Q: Which surface of the target does this antibody Fv cover? The target is a thioredoxin from Cytophagia.

Target sequence: MTPINTTPSTVLILFYQTVGIEQCAVFEQLKAQFSNQAKFIMVEVGHNPEVANSFEINTATLPTIVEINNGKETWRHMGAFETNDMIQHLAGFHGQDMMYA

Starting Fv: VH: EVQLVQSGAEVKKPGASVKVSCKASGYSFLPYYTHWVRQAPGQGLEWMGRIFPYNGETNYAQKFQGRVTMTRDTSISTAYMELSRLRSDDTAVYYCARLTTAYWGQGTLVTVSS VL: QSVLTQPPSVSEAPRQRVTISCSGSSSNIGVFFVHWYQQLPGKAPKLLIYYDDIRAAGVSDRFSGSKSGTSASLAISGLQSEDEADYYCAAWDSSLNEVVFGGGTKLTVL

Here is the predicted structure of the unmutated complex.
């Protein structure tokens, strides 16, 4: 029987501007594929400057992805990203955590 | 193991400058602001400013504008804070920190005495 | 003076609950996340609560944060002697373009 707990402990936050729509599409693809492993949140900086500032996002590095595990920021990526690079990161980080757990 | 390791204590005379270093290890240095916070004896925390290591961009508290310079050397993952024209009320413990992610240096005592 | 206002001290008996207030404005707490730091005597500050109400790793669930309007609160339940410390709130301030700290609150457990 599959566990009923489907709330992932990993949150990925994409900070972006209105340009760069193709990066949002990559993030949505990851969300569609991996929503059972992480919660995916998108934050447009122009409409959410307070959130972006609170995460200390610098506009020179957009798009920026922030990873939070169990309420703690564990990783941050600056600039454009590809689906395969994100998949490798998720597999490597989660595999490492499982080895230590 | 995230660590922020600061340079040792300093004794300075009024009018001098001090430069405190903060070496980061165990995390990616470039995408995270390094903040500088000081605490005079028996007093509260006072924010001095921050630097973004990726591009060297800084924000200084108005109180320190014109006296503080924050820099970094990305090749050795080290941030620096320099405070000039020191006076006795600059005596404090100076901390580097990643404020929102729980990592603080051990602090550097700077004593300014004539 | 501190932009964020905290009581200079609070005290309460062991095993009781205490709250520490942090009063700000629409340019800081009203729009930005609040963080809370504990400073034990002679030690560097330690992050307790960030993003208003998220406990940092390793922080007991006896600690909780909340925010309403332009004010924030740190609550500590089941008070223990090791909770005696100075507590600071902090937030970004958009009018100053700075991080602002509260003046600190000394907690005494009697």
């Amino acid at each position: 029987m599959t566990p009923i707990n489907t709330t992932p402990s990993t949150v990925l936050i994409l900070f972006y501007q209105t340009v760069g729509i193709e990066q949002c599409a990559v993030f949505e693809q990851l969300k569609a594929q991996f929503s059972n492993q992480a919660k995916f949140i998108m934050v447009e900086v122009g409409h959410n400057p307070e959130v972006a500032n609170s995460f200390e996002i610098n506009t020179a590095t957009l798009p920026t992805i922030v990873e939070i595990n169990n309420g703690k920021e564990t990783w941050r990526h600056m600039g454009a990203f590809e689906t395969n690079d994100m998949i490798q990161h998720l597999a490597g980080f989660h595999g490492q955590d499982m080895m230590y757990a | 193991e995230v660590q922020l390791v600061q340079s040792g204590a300093e004794v300075k005379k009024p009018g001098a400058s001090v430069k405190v270093s903060c070496k980061a290890s165990g995390y990616s240095f470039l995408p995270y602001y390094t903040h500088w916070v000081r605490q005079a004896p028996g007093q509260g925390l006072e924010w001095m400013g921050r630097i973004f290591p990726y591009n060297g961009e800084t924000n200084y508290a108005q109180k320190f504008q014109g006296r503080v310079t924050m820099t970094r050397d990305t090749s050795i993952s080290t941030a620096y804070m320099e405070l000039s024209r020191l006076r006795s009320d600059d005596t404090a413990v100076y901390y580097c920190a990643r404020l929102t992610t729980a990592y603080w240096g051990q602090g550097t005592l700077v004593t300014v005495s004539s | 003076q501190s932009v964020l206002t905290q009581p200079p001290s609070v005290s309460e008996a062991p095993r009781q609950r205490v709250t520490i207030s942090c009063s700000g404005s629409s340019s800081n707490i009203g729009v930005f996340f609040v963080h809370w730091y504990q400073q034990l005597p002679g030690k560097a500050p330690k992050l307790l609560i960030y993003y208003d109400d998220i406990r940092a790793a390793g922080v007991s669930d006896r600690f909780s944060g909340s925010k309403s309007g332009t004010s924030a609160s740190l609550a500590i339940s089941g008070l223990q002697s090791e909770d005696e410390a100075d507590y600071y709130c902090a937030a970004w301030d958009s009018s100053l373009n700075e991080v602002v700290f509260g003046g600190g609150t000394k907690l005494t457990v009697l």

A: It covers a helix and loop running from target E50 to T61, and a strand region around target G71 to M78. Numbering is sequential along each chain, not by an antibody scheme. All structures and shifts in binding here come from computation, not measurement.

Q: What comes of heavy-chain P53→G/T101→R with light-chain I54→L/V99→K?

A: The combination is predicted to be advantageous and becomes the reference, the design that further edits build on. Heavy-chain T101 rested against target E73; the longer arginine also hydrogen-bonds to that residue's backbone and reaches target T74. Light-chain K99 grazes target E56, light-chain position 54 leaves target G71, and heavy-chain position 53 has no lasting contact either way. Heavy-chain R50 loses its salt bridge to target E56. No single edit can take the credit.

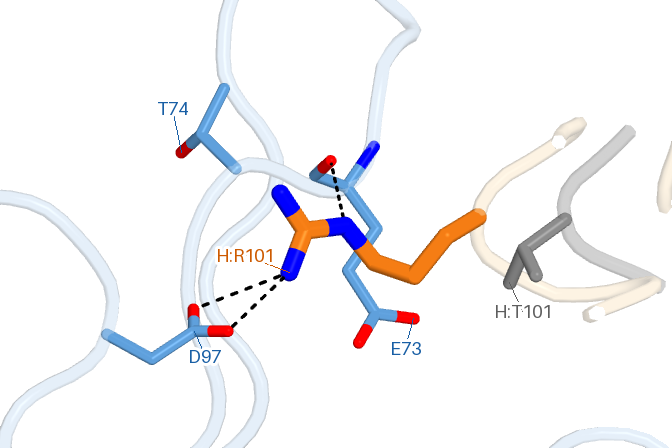
Heavy-chain T101→R near target E73 and T74, with the old side chain gray, the new one orange and target residues blue. Dashes in these pictures mark polar contacts in a single prediction; the text counts only contacts that most of the models share.

Q: And heavy-chain Y32→H/L99→P/T100→S/R101→M?

A: This set is predicted to be damaging, so the reference stays. Histidine lacks the tyrosine's hydrogen bond to target E73, and methionine gives up the arginine's hold on target E73 and T74. The proline and serine reduce contact with target E56. Any of these losses could contribute.

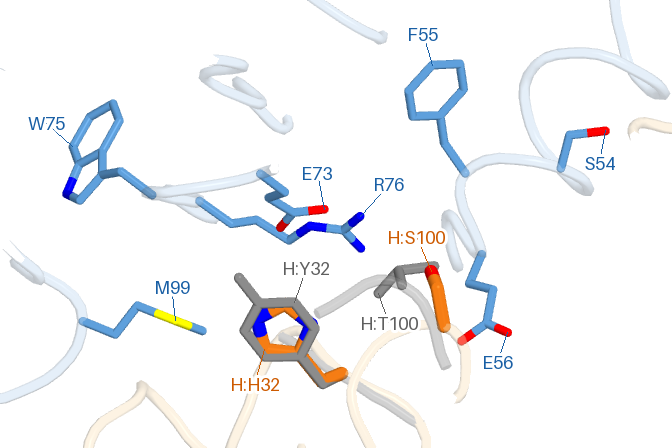
Heavy-chain Y32→H/T100→S with target E56, E73, R76 and M99.

Q: What does heavy-chain Y27→H do?

A: It is predicted to be advantageous and is carried forward. The tyrosine only brushed target M99, and histidine has no stable target contact. Heavy-chain T100 now meets target F55, but the contacts offer no clear explanation.

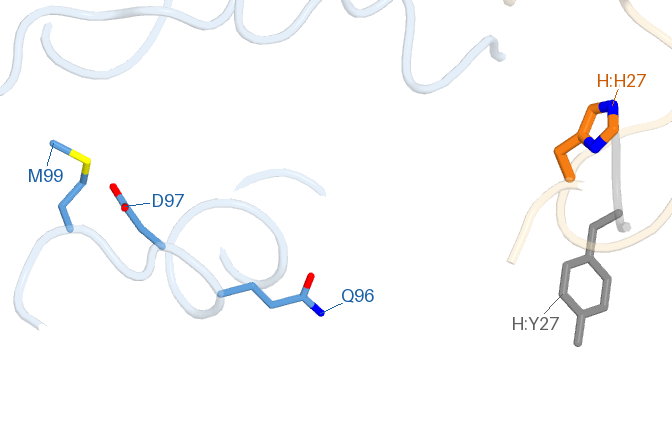
Heavy-chain Y27→H near target Q96, D97 and M99.

Q: How about light-chain Y50→N, in the framework?

A: The prediction is advantageous, and this design becomes the reference. Tyrosine hydrogen-bonded to the backbone of target G71 and K72; asparagine keeps the G71 bond. Heavy-chain Y103 and light-chain A57 also let go of target K72. In exchange, light-chain A57 bonds backbone to backbone with target N70, light-chain L54 meets target G71, and light-chain F33 meets target V51. The smaller side chain may let the light chain settle closer to the target's turn.

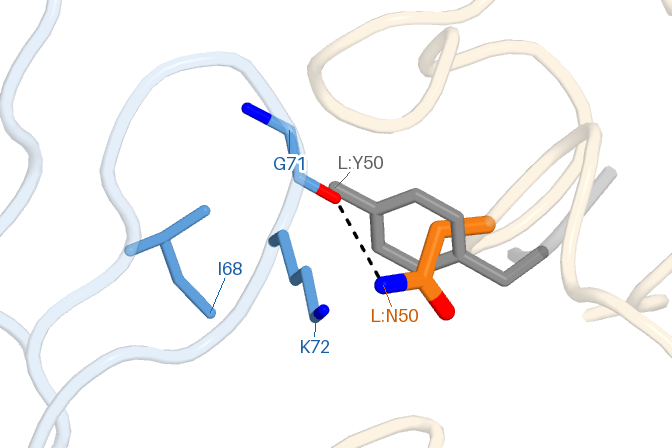
Light-chain Y50→N beside target I68, G71 and K72.

Q: What happens with heavy-chain Y32→P, in CDR-H1?

A: Proline is predicted to be damaging and is not kept. In the current reference, the tyrosine lies against target E73 and R76, hydrogen-bonding to E73 and the R76 backbone. Proline touches R76 but cannot donate a hydrogen bond. Neighbouring heavy-chain L30 and P31 also lose contacts, suggesting a disturbed loop.

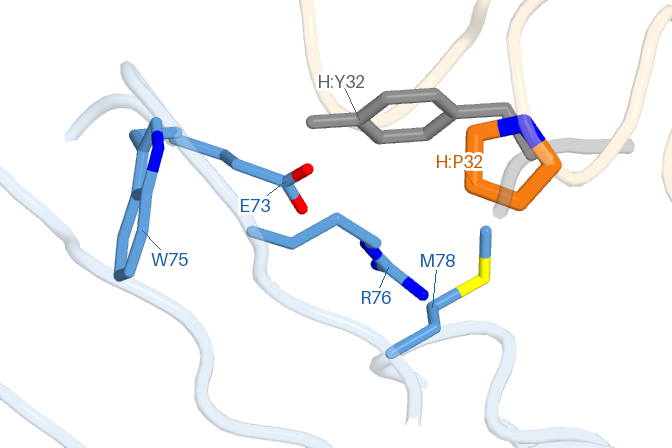
Heavy-chain Y32→P with target E73, R76 and M78.

Q: And heavy-chain Y32→K?

A: It is predicted to be severely damaging. Lysine stays against target R76 but loses the tyrosine's hydrogen bonds, while heavy-chain R101 trades its bond to the target E73 backbone for a salt bridge. A positive charge beside the target arginine may add to the cost of removing the ring.

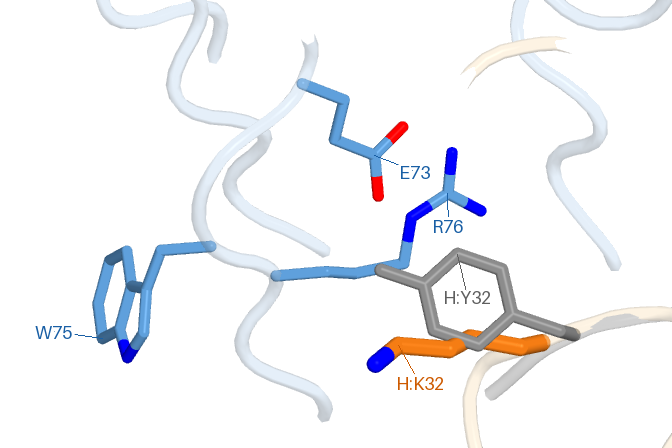
Heavy-chain Y32→K with target E73, W75 and R76.

Q: How does heavy-chain T100→N fare, in CDR-H3?

A: The edit is predicted to be damaging. Threonine sits against target F55 and E56. Asparagine keeps E56 and bonds to the target S54 backbone, but leaves F55. Its larger amide may fit this spot poorly despite the new hydrogen bond.

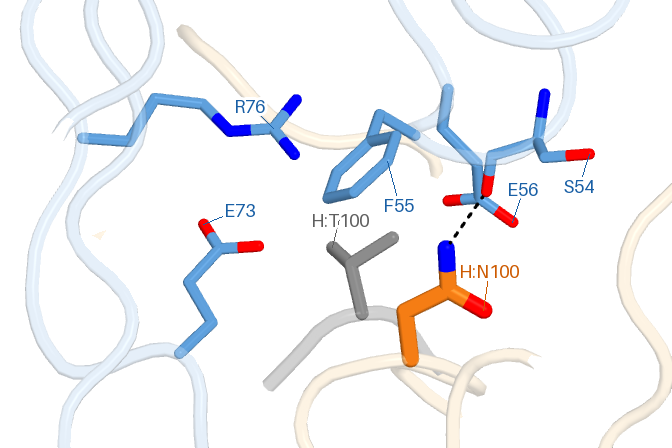
Heavy-chain T100→N beside target S54, F55 and E56.

Q: What of heavy-chain R50→Y/R101→P with light-chain V31→I/L54→V?

A: Together they are predicted to be strongly damaging. Proline still touches target E73 but loses the arginine's bonds to the backbone of target E73 and T74. The new tyrosine drops faint contacts with target N53 and E56, and the light-chain edits loosen contact with target E50 and G71. Light-chain F33 also loses its backbone bond to target S54. The blame cannot be assigned to one edit.

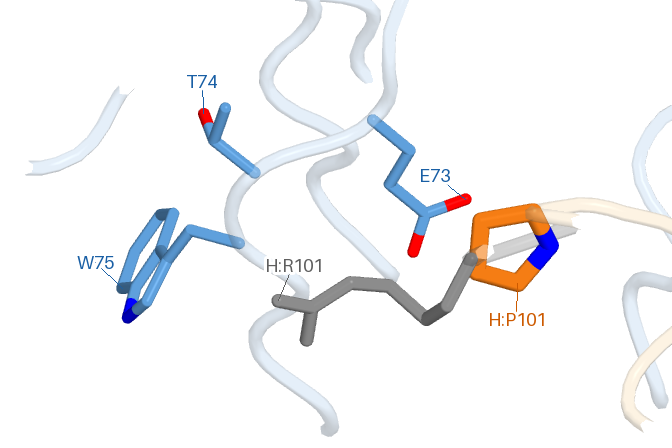
Heavy-chain R101→P beside target E73, T74 and W75.

Q: And heavy-chain Y32→N with light-chain F32→Y/F33→I/A57→L?

A: A severely damaging result is predicted. Asparagine only skims target E73 and R76, where the tyrosine was bonded. Light-chain I33 keeps target S54 but loses V51, and light-chain L57 touches target K72 in place of the backbone bond to N70. Light-chain Y32 meets target E50 and N53 just as phenylalanine did. The cost may be spread over both chains.

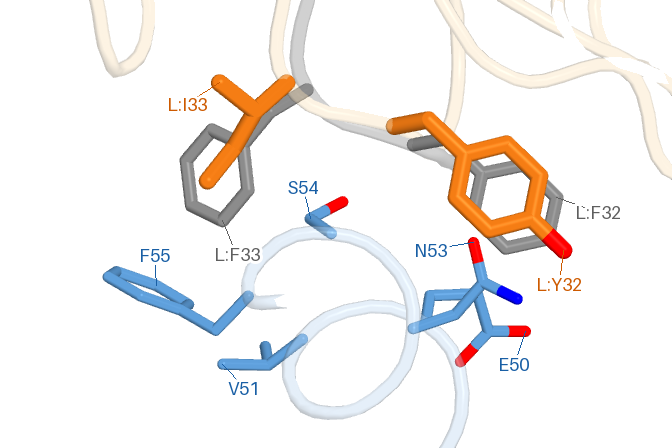
Light-chain F32→Y/F33→I along target E50, V51, N53 and S54.

Q: What follows from heavy-chain P31→S/Y32→L with light-chain N50→R/Y51→F?

A: This design is also predicted to be highly damaging. The serine and leucine remain against target R76, but the hydrogen bonds from these positions to target E73 and R76 disappear. Light-chain R50 replaces the bond to the target G71 backbone with glancing contacts, while light-chain F51 preserves contact with target S54 and F55. Lost hydrogen bonding is a plausible shared cause.

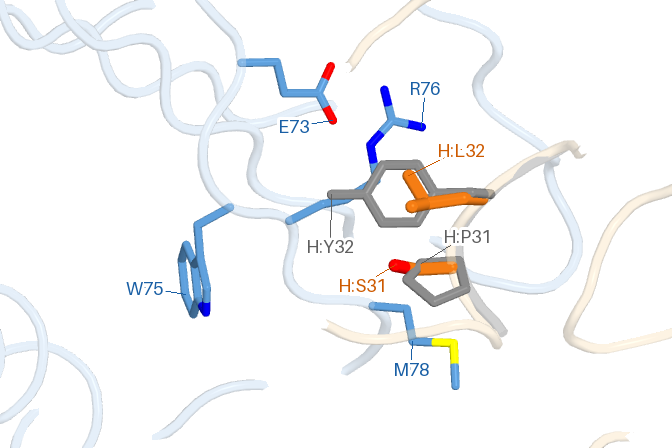
Heavy-chain P31→S/Y32→L with target E73, R76 and M78.

Q: What about heavy-chain R101→M alone?

A: By itself it is predicted to be damaging. Arginine lies along target E73 and T74 and bonds to their backbone, whereas methionine merely brushes target E56. Methionine is long but has no side-chain hydrogen-bond donors, which suggests that this target strand rewards arginine's polar tip.

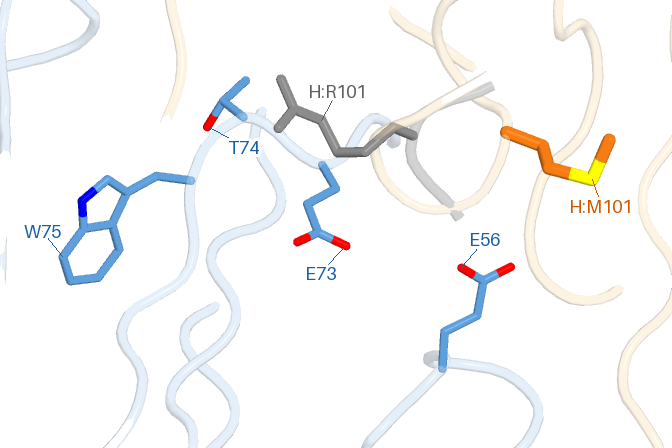
Heavy-chain R101→M with target E56, E73 and T74.

Q: How does heavy-chain F52→H do, in CDR-H2?

A: It is predicted to be tolerated, with binding about level, and the reference stands. Phenylalanine touches target N58 and T61; histidine keeps only N58. A new hydrogen bond from heavy-chain N55 to target N58 may offset that.

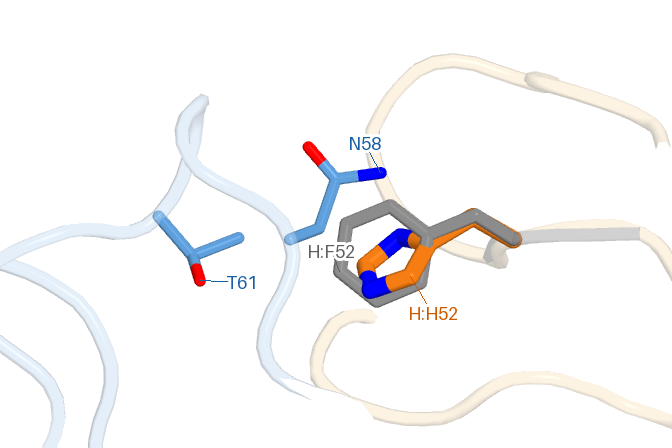
Heavy-chain F52→H beside target N58 and T61.

Q: And heavy-chain T100→S?

A: Serine is predicted to be neutral and is not adopted. It keeps target E56 and loses target F55. Asparagine lost F55 too, so its penalty more likely reflects size or shape than that missing contact.

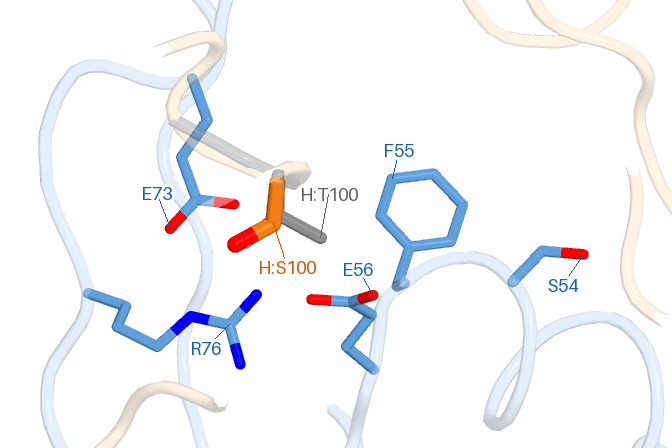
Heavy-chain T100→S beside target S54, F55 and E56.

Q: What does light-chain Y51→R bring, in CDR-L2?

A: The change is predicted to be damaging. Tyrosine covers target S54 and F55 at the helix end, while arginine retains only F55. Light-chain L54 also leaves target G71, and light-chain A57 loses its bond to target N70. The ring may help seat the whole loop.

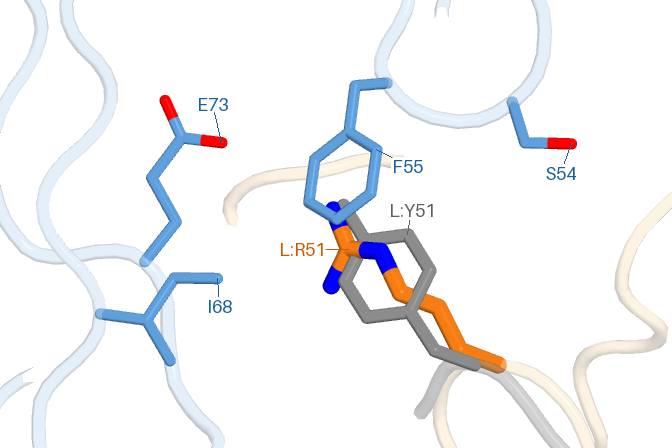
Light-chain Y51→R with target S54, F55 and I68.

Q: And heavy-chain F52→L?

A: Leucine is predicted to be tolerated, without displacing the reference. Like histidine, it keeps target N58 and gives up T61, and in both designs heavy-chain P31 loses its backbone bond to target R76. An aromatic ring seems dispensable here.

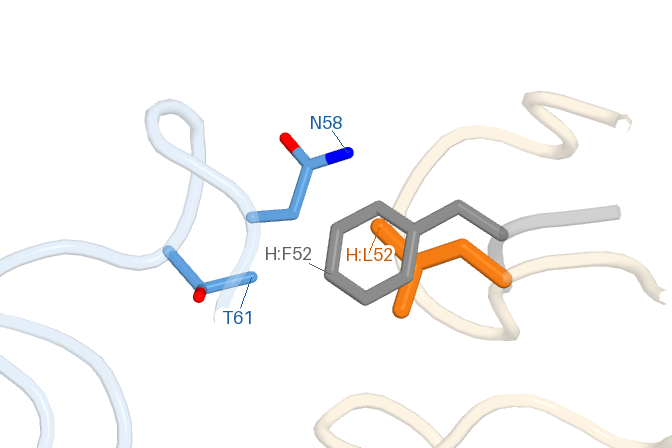
Heavy-chain F52→L beside target N58 and T61.

Q: Which design comes out best overall?

A: The one carrying heavy-chain Y27→H/P53→G/T101→R and light-chain Y50→N/I54→L/V99→K. It is predicted to bind far better than the start, with a confidently modelled interface.

Final Fv: VH: EVQLVQSGAEVKKPGASVKVSCKASGHSFLPYYTHWVRQAPGQGLEWMGRIFGYNGETNYAQKFQGRVTMTRDTSISTAYMELSRLRSDDTAVYYCARLTRAYWGQGTLVTVSS VL: QSVLTQPPSVSEAPRQRVTISCSGSSSNIGVFFVHWYQQLPGKAPKLLINYDDLRAAGVSDRFSGSKSGTSASLAISGLQSEDEADYYCAAWDSSLNEKVFGGGTKLTVL

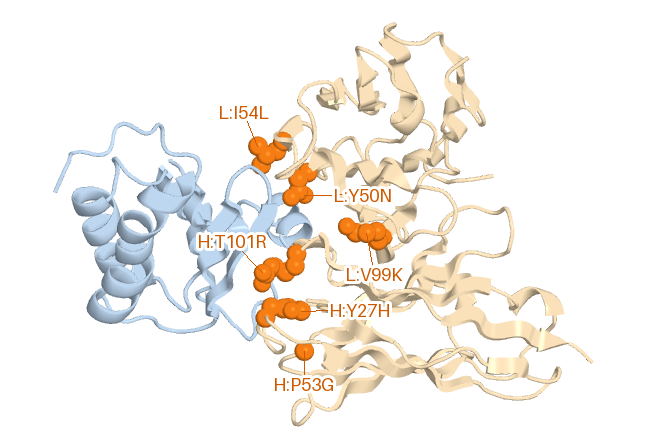
The whole final complex, with the target pale blue, the binder pale orange and side chains that differ from the start as orange spheres.

Q: What does this target want from a binder?

A: The predictions favor side chains that both lie along and hydrogen-bond to the target strand from E73 to R76: tyrosine at heavy-chain 32 and arginine at heavy-chain 101. Every design that replaces either is predicted to bind worse.

By the target's N70–G71 turn, they favor compact asparagine over tyrosine at light-chain 50. Over the target helix, they favor tyrosine over arginine at light-chain 51; light-chain F32 and F33 cover that helix too, though neither is edited alone. Beside target E56, heavy-chain 100 does best with a small hydroxyl side chain, threonine or serine, while heavy-chain 52 accepts phenylalanine, histidine or leucine against target N58.

They disfavor proline or lysine at heavy-chain 32, asparagine at heavy-chain 100, and a side chain at heavy-chain 101 that cannot bond to the target backbone.